The starting design is a 71-residue minibinder against a cystatin domain-containing protein from Limnohabitans sp. Rim8.

Target sequence: MACSPPAPSAPTAPSAPSETSTIQINGPVKTLAGGWTQADSFNEDVQEAARFAVQKQAVLTQSRLIYKDVLSAQTQIIAGLNFQLKVSVTEQDLPRYARVTVWRNLQNQYSLTQWDWTND

Starting binder sequence: QSFFRDREEKREYFENAVFFAERHLKTGPSPEEIELLRNYVEKMFRDFPGEPEDDEFYYMYERIIKILDAN

The predicted pose of the binder on its target:
Amino acid sequence: MACSPPAPSAPTAPSAPSETSTIQINGPVKTLAGGWTQADSFNEDVQEAARFAVQKQAVLTQSRLIYKDVLSAQTQIIAGLNFQLKVSVTEQDLPRYARVTVWRNLQNQYSLTQWDWTND
Amino acid sequence: QSFFRDREEKREYFENAVFFAERHLKTGPSPEEIELLRNYVEKMFRDFPGEPEDDEFYYMYERIIKILDAN
């Protein structure tokens, strides 16, 4: 709780730790770097991150993974945008689910940083 | 022995592969990343379940290869 000029009621408002600044993401919710917020699974950035992640994983593992949908999404602003997604795919006609993390840096370059198969 | 069970699955794969190439390779991919995708896409295209595609798969494959060759 940082610095406000003469706060009449409390040592509140204008006293701000810089690290709590809001960084704008296209979408209904914004949070500080280091904070995760719920994101709309149909948001275009979420969908792009998911399609990237599934294609990247398929190439890396030489697997027949076909992107199907995003079941849930959270985003975090940290030197760019970090996505934590639950995605559904098919592998040889079987539904499969994964929790994935994708980072889009400030230069809009994507990285698949984690892929964990789940039982959704 | 094919990676794909039917044409719809192959179509979905190539639609995502085109998306990946057109959207993510123009933003500074490494040469290693380009060659990895090239090898995978060619493998997937040649792993055809026995029916040559008229325009759809060949067109998508060519779009990807042209992007890879430009990098």

Every structure and binding change here is a computational prediction, and none has been observed experimentally.

The binder's first helix lays Phe19, Phe20 and His24 against a target helix, around Glu48, Arg51, Phe52, Gln55 and Lys56. From the binder's second helix, Glu33 forms a salt bridge with target Lys56, while Leu37 and Tyr40 rest on target Val59. The binder's N-terminal end reaches target Arg64, Ile66 and Asp93. All substitutions are in the binder.

## Candidate 1: positions 20 and 36

With p.Phe20Met + p.Leu36Val introduced, the predicted affinity falls sharply. Phe20 lies against target Phe52, Gln55 and Lys56, while Leu36 only grazes target Val59 and Leu60. The variant cannot be placed reliably, so its contacts are unknown. Trading a broad ring for a flexible chain may be costly, though valine's poorer fit to a helix could also contribute.

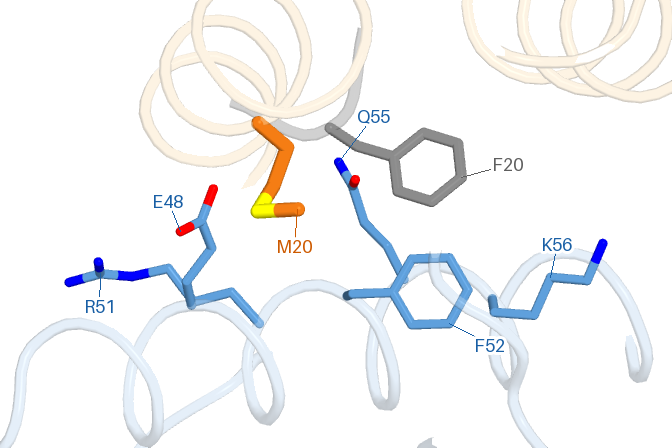
The p.Phe20Met site with target Glu48, Arg51, Phe52, Gln55 and Lys56, showing the old side chain in gray, the new in orange and target residues in blue. Dashes in these pictures mark polar contacts in a single prediction; only those that persist from model to model count as bonds in the text.

## Candidate 2: position 4

With p.Phe4Trp, the computed affinity stays about where it was. Phe4, early in the first helix, brushes target Arg64. Tryptophan also reaches target Ile66, but both contacts are faint, so the larger ring apparently buries little extra surface. The starting design remains the best design so far.

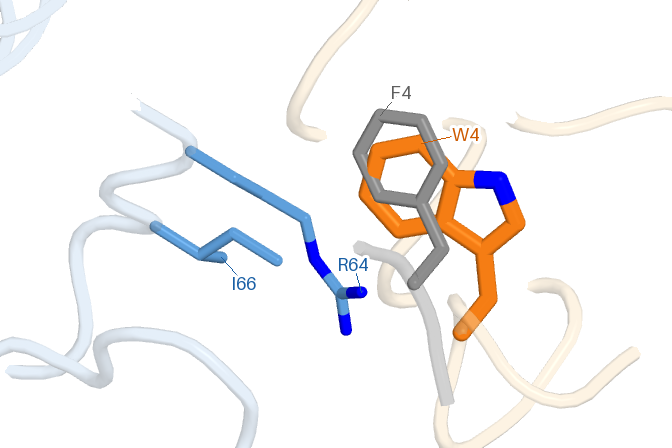
The p.Phe4Trp site with target Arg64 and Ile66, the old binder overlaid on the new pose.

## Candidate 3: positions 13 and 20

The p.Tyr13Leu + p.Phe20Tyr variant, modelled with the target, is seemingly a much stronger binder. In the first helix, Tyr13 only skims target Gln55 and Ile66, whereas leucine settles against Ile66 and Arg64, whose long stem offers a nonpolar surface. Tyr20 keeps the ring's contacts and adds a hydrogen bond to target Lys56.

Binder Phe48 now packs against target Arg64 as binder Phe3 leaves it, and binder Phe19 and Tyr40 gain contacts with the target helix. Either substitution could drive the gain, and both are carried forward.

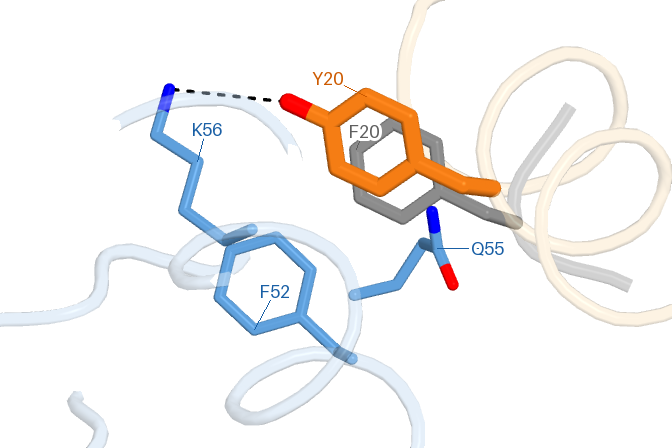
The p.Phe20Tyr site with target Phe52, Gln55 and Lys56.

## Candidate 4: position 33

For p.Glu33Asp, the model expects binding to rise. Both acids form a salt bridge from the second helix to target Lys56, and the shorter one may hold it with less flexibility to give up. Binder His24 gains a hydrogen bond to target Glu48, while the Tyr20 bond to Lys56 and the Phe19 contact with target Phe52 disappear. Asp33 joins the best design so far.

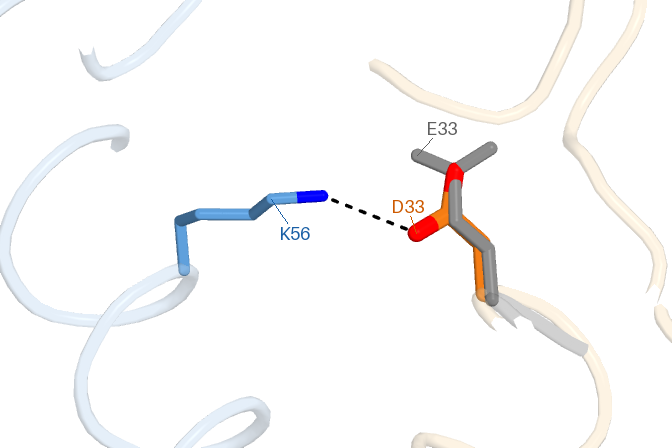
The p.Glu33Asp site with target Lys56, the old binder overlaid on the new pose.

## Candidate 5: position 28

The predicted effect of p.Gly28Ser is roughly neutral for binding. This position lies in the loop between the first two helices, and neither residue makes lasting contact with the target. The loop seems to tolerate a small side chain, but the substitution is not kept.

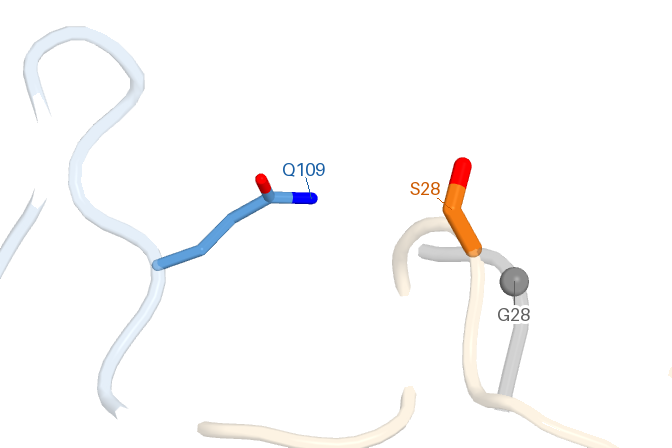
The p.Gly28Ser site with target Gln109.

## Candidate 6: positions 43 and 47

Carrying p.Lys43Leu + p.Asp47Glu, the binder is expected to attach far less firmly. Neither original residue, both in the second helix, steadily contacts the target in the best design so far. Leu43 just reaches target Gln62, Glu47 stays clear, and binder Phe3 returns to target Arg64. These contacts do not explain the loss, and the pair is dropped.

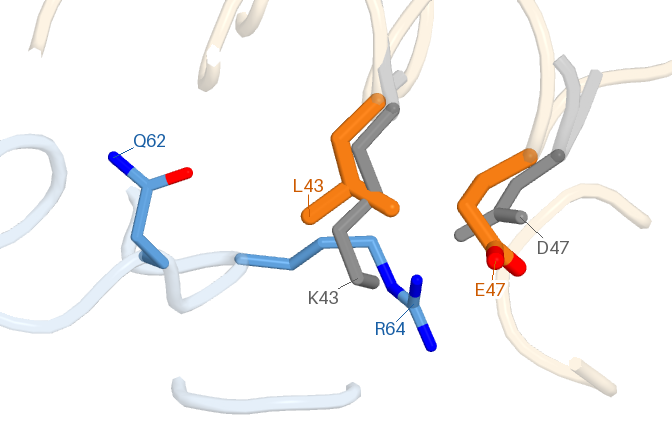
The p.Lys43Leu + p.Asp47Glu sites with target Gln62 and Arg64.

## Candidate 7: positions 5 and 20

With p.Arg5Tyr + p.Tyr20Ile introduced, the modelled affinity drops steeply. Arg5 forms a salt bridge with target Asp93, which tyrosine exchanges for packing against target Arg64. Tyr20 spans target Phe52, Gln55, Lys56 and Val59, but the shorter, branched isoleucine covers only Phe52 and Gln55. Both the lost charge pair and the smaller footprint are plausible causes. Neither substitution is retained.

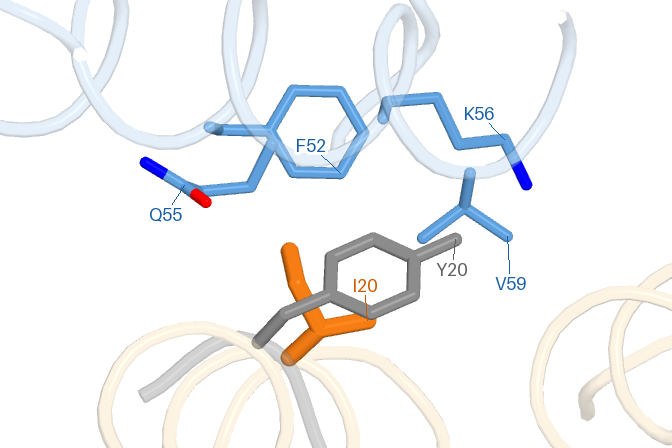
The p.Tyr20Ile site with target Phe52, Gln55, Lys56 and Val59.

## Candidate 8: positions 36 and 37

With p.Leu36Tyr + p.Leu37Lys, the predicted affinity falls a long way. In the second helix, Leu36 makes a backbone hydrogen bond with target Gln62, and Leu37 rests on target Val59. No dependable binding pose emerges for the variant. A bulky ring might crowd this spot, and lysine is a poor chemical match for valine, but these explanations remain guesses. Both leucines stay.

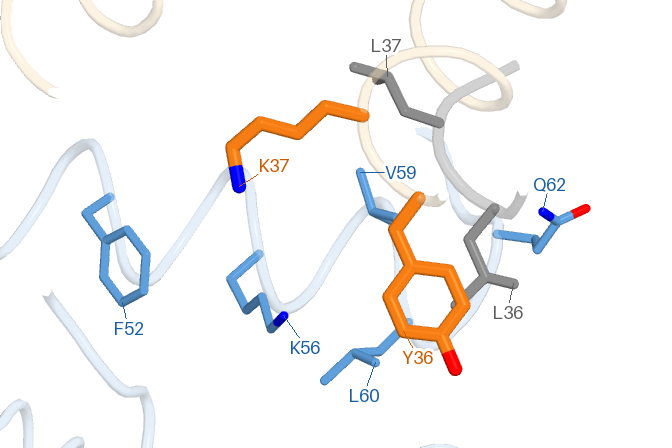
The p.Leu36Tyr + p.Leu37Lys sites with target Phe52, Lys56, Val59, Leu60 and Gln62.

## Candidate 9: positions 12 and 37

Modelled in complex, the p.Glu12His + p.Leu37Lys variant appears to be a much weaker binder. Glu12, in the first helix, lies against target Ile66 and pairs with target Lys68. Histidine loses that salt bridge and hardly reaches Ile66. Lys37 still contacts target Val59 but brings positive charge close to target Lys56, and binder His24 loses its bond to target Glu48.

Both candidates with Lys37 fare badly, which suggests repulsion, although neither tests it alone. This pair is also discarded.

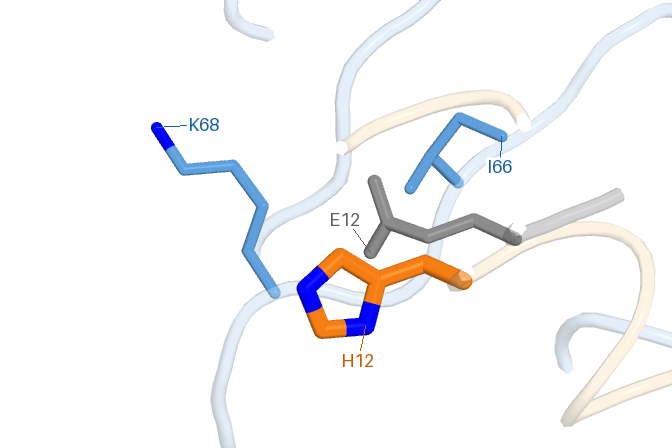
The p.Glu12His site with target Ile66 and Lys68.

## Candidate 10: positions 19 and 44

For p.Phe19Trp + p.Met44Leu, the model expects stronger binding. Phe19 packs against target Glu48 and Arg51, and the wider tryptophan ring extends that cover to Phe52. Position 44, in the second helix, only grazes target Arg64 with either side chain, though binder Asp47 now packs against that arginine. The added aromatic contact is the more visible explanation, but Leu44 may help by adjusting the binder's own packing. The pair becomes part of the best design so far.

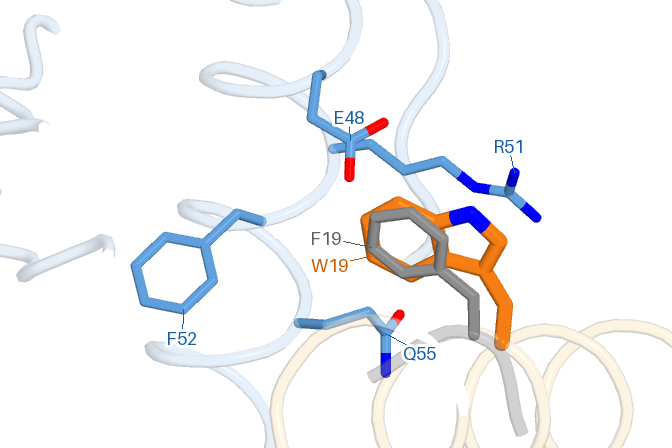
The p.Phe19Trp site with target Glu48, Arg51, Phe52 and Gln55.

## Candidate 11: positions 9 and 48

The computed effect of p.Glu9Leu + p.Phe48Met on binding is about neutral. Glu9, in the first helix, pairs with target Arg64 but also sits near the like charge of target Asp93. Leucine removes attraction and repulsion together, which may cancel, and lightly touches target Ile66 and Gln92. In the loop after the second helix, Met48 preserves the packing against Arg64. Binder Leu37 gains contact with target Val59 as Asp47 loses its packing on Arg64. Neither substitution is adopted.

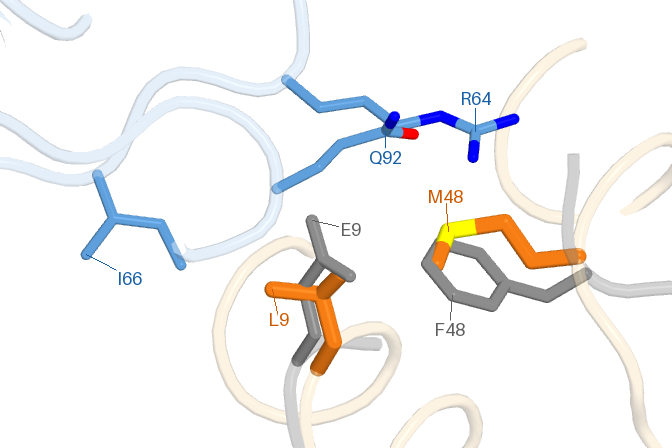
The p.Glu9Leu + p.Phe48Met sites with target Arg64, Ile66 and Gln92.

## Candidate 12: positions 13 and 33

Carrying p.Leu13Tyr + p.Asp33Gly, the binder is predicted to hold the target much less firmly. The restored Tyr13 contacts target Arg64 and Ile66 as leucine does, but glycine gives up the salt bridge to target Lys56 and may loosen the second helix. Binder Glu9, His24 and Tyr40 also lose polar links, while Thr27 and Leu37 gain packing. The missing Lys56 partner is a likely cause, though tyrosine's bulk could contribute. Leu13 and Asp33 stay.

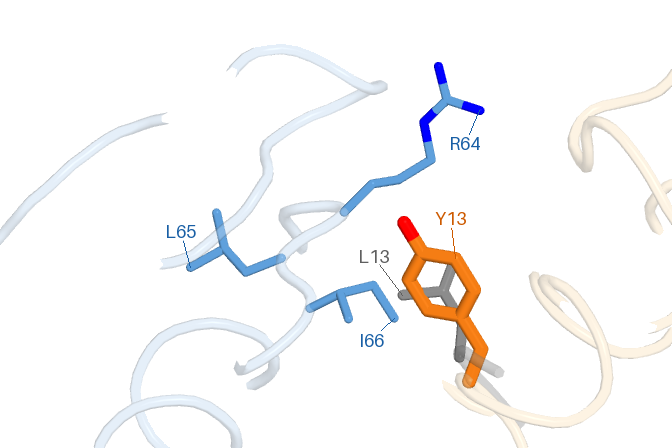
The p.Leu13Tyr site with target Arg64, Leu65 and Ile66.

## Candidate 13: positions 23 and 33

With p.Arg23Pro + p.Asp33Asn introduced, the predicted affinity holds roughly steady. Asn33 replaces the salt bridge to target Lys56 with a hydrogen bond. Proline removes the Arg23 salt bridge to target Glu48 and probably reshapes the end of the first helix, since binder His24 loses its contacts. Binder Lys26 and Thr27 move onto target Phe52, and Lys26 bonds backbone to backbone with target Tyr110. These gains may offset the losses, and the variant is not carried forward.

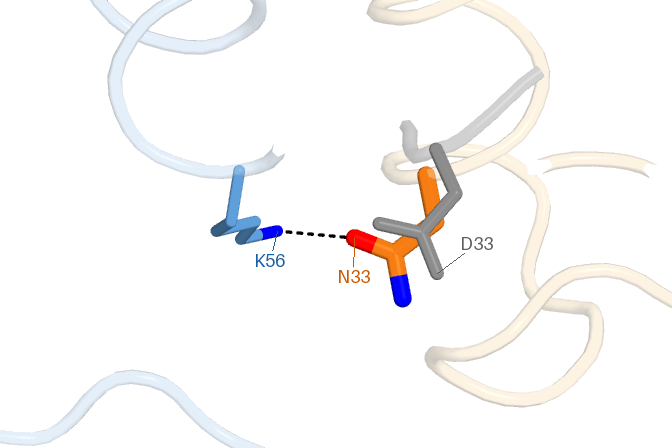
The p.Asp33Asn site with target Lys56.

## Candidate 14: positions 20 and 40

With p.Tyr20His + p.Tyr40Asn, the modelled affinity falls. His20 keeps target Phe52 and Gln55 but no longer reaches Lys56 or Val59. Tyr40 covers target Ala58, Val59 and Gln62 and makes a backbone hydrogen bond with Gln62, whereas asparagine retains only Val59. Binder Leu36 also loses its bond to Gln62. Smaller, more polar side chains probably bury less of the target helix, though their separate costs are unknown. Both tyrosines remain.

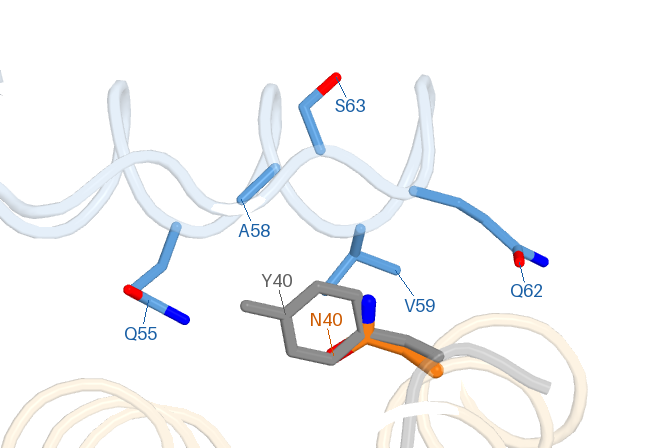
The p.Tyr40Asn site with target Gln55, Ala58, Val59, Gln62 and Ser63.

## Candidate 15: positions 39 and 50

The p.Asn39Asp + p.Gly50Val variant, modelled with the target, seems no different as a binder. Position 39, in the second helix, has only a glancing contact with target Gln62 before and after, and loop position 50 has no lasting contact at all. Both appear peripheral to the interface, and the best design so far is unchanged.

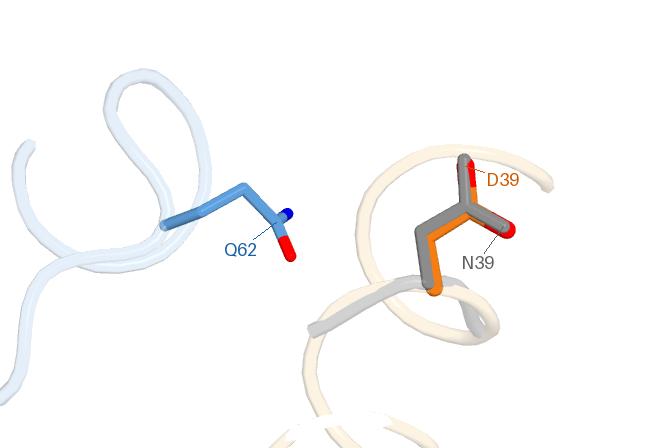
The p.Asn39Asp site with target Gln62.

## Candidate 16: positions 40 and 43

For p.Tyr40Trp + p.Lys43Arg, the model expects binding to hold about level. Trp40 covers the same target residues as tyrosine, with a hydrogen bond to the backbone of target Ser63 in place of the Gln62 bond. Arg43 hydrogen-bonds to target Gln62, including its backbone, where lysine makes only slight contact. However, binder Glu9 and Phe48 lose their hold on target Arg64, and Tyr20 leaves target Val59. Gains and losses seem to balance, and the pair is not kept.

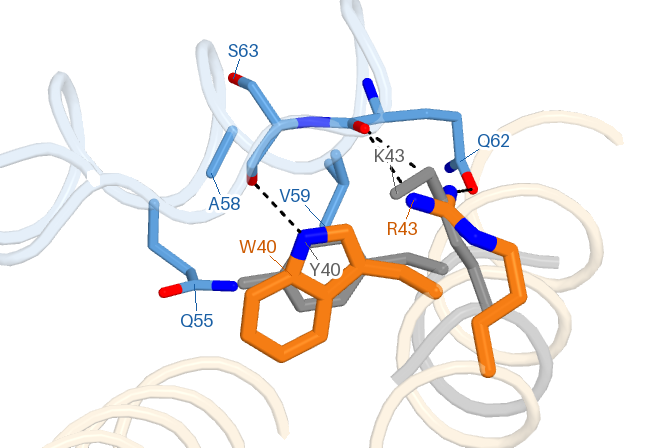
The p.Tyr40Trp + p.Lys43Arg sites with target Gln55, Ala58, Val59, Gln62 and Ser63.

## The resulting design

The best design overall is candidate 10, carrying p.Tyr13Leu + p.Phe19Trp + p.Phe20Tyr + p.Glu33Asp + p.Met44Leu. It is predicted to bind far better than the starting design, with a confidently modelled interface.

Final binder sequence: QSFFRDREEKRELFENAVWYAERHLKTGPSPEDIELLRNYVEKLFRDFPGEPEDDEFYYMYERIIKILDAN

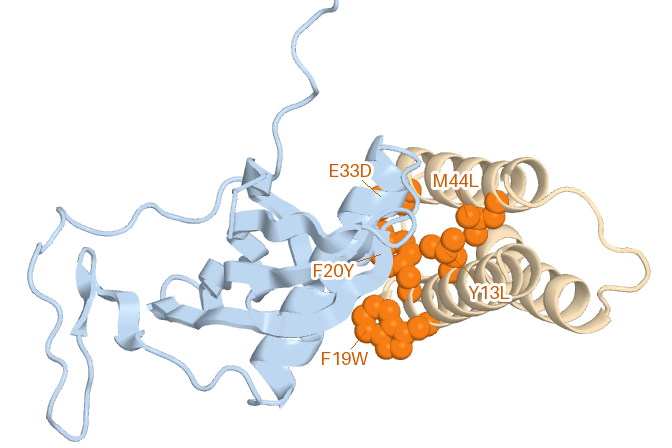
The whole final complex, with the target pale blue, the binder pale orange and side chains that differ from the start as orange spheres.

## What the target wants

The predictions favor large aromatic side chains along the target helix: binder Trp19 over Glu48, Arg51 and Phe52, Tyr20 across Phe52 to Val59, and tyrosine or tryptophan at 40 over Ala58, Val59 and Gln62. They also favor binder Leu13 against target Arg64 and Ile66, with phenylalanine or methionine at 48 against Arg64. Most of these preferences come from paired substitutions.

The only gain isolated to one substitution is aspartate over glutamate at binder position 33, facing target Lys56. Asparagine there is tolerated alongside Pro23, so a polar partner may suffice. In the final model, binder Arg23 and His24 engage target Glu48, Asn16 bonds to target Arg51, and Glu9 and Asp47 pair with target Arg64.

The predictions argue against methionine, isoleucine or histidine at binder position 20, lysine at 37, glycine at 33 and the Leu43 and Glu47 combination, though none of these residues is tested alone. The substitutions tried at peripheral positions 4, 28, 39 and 50 offer no clear predicted benefit.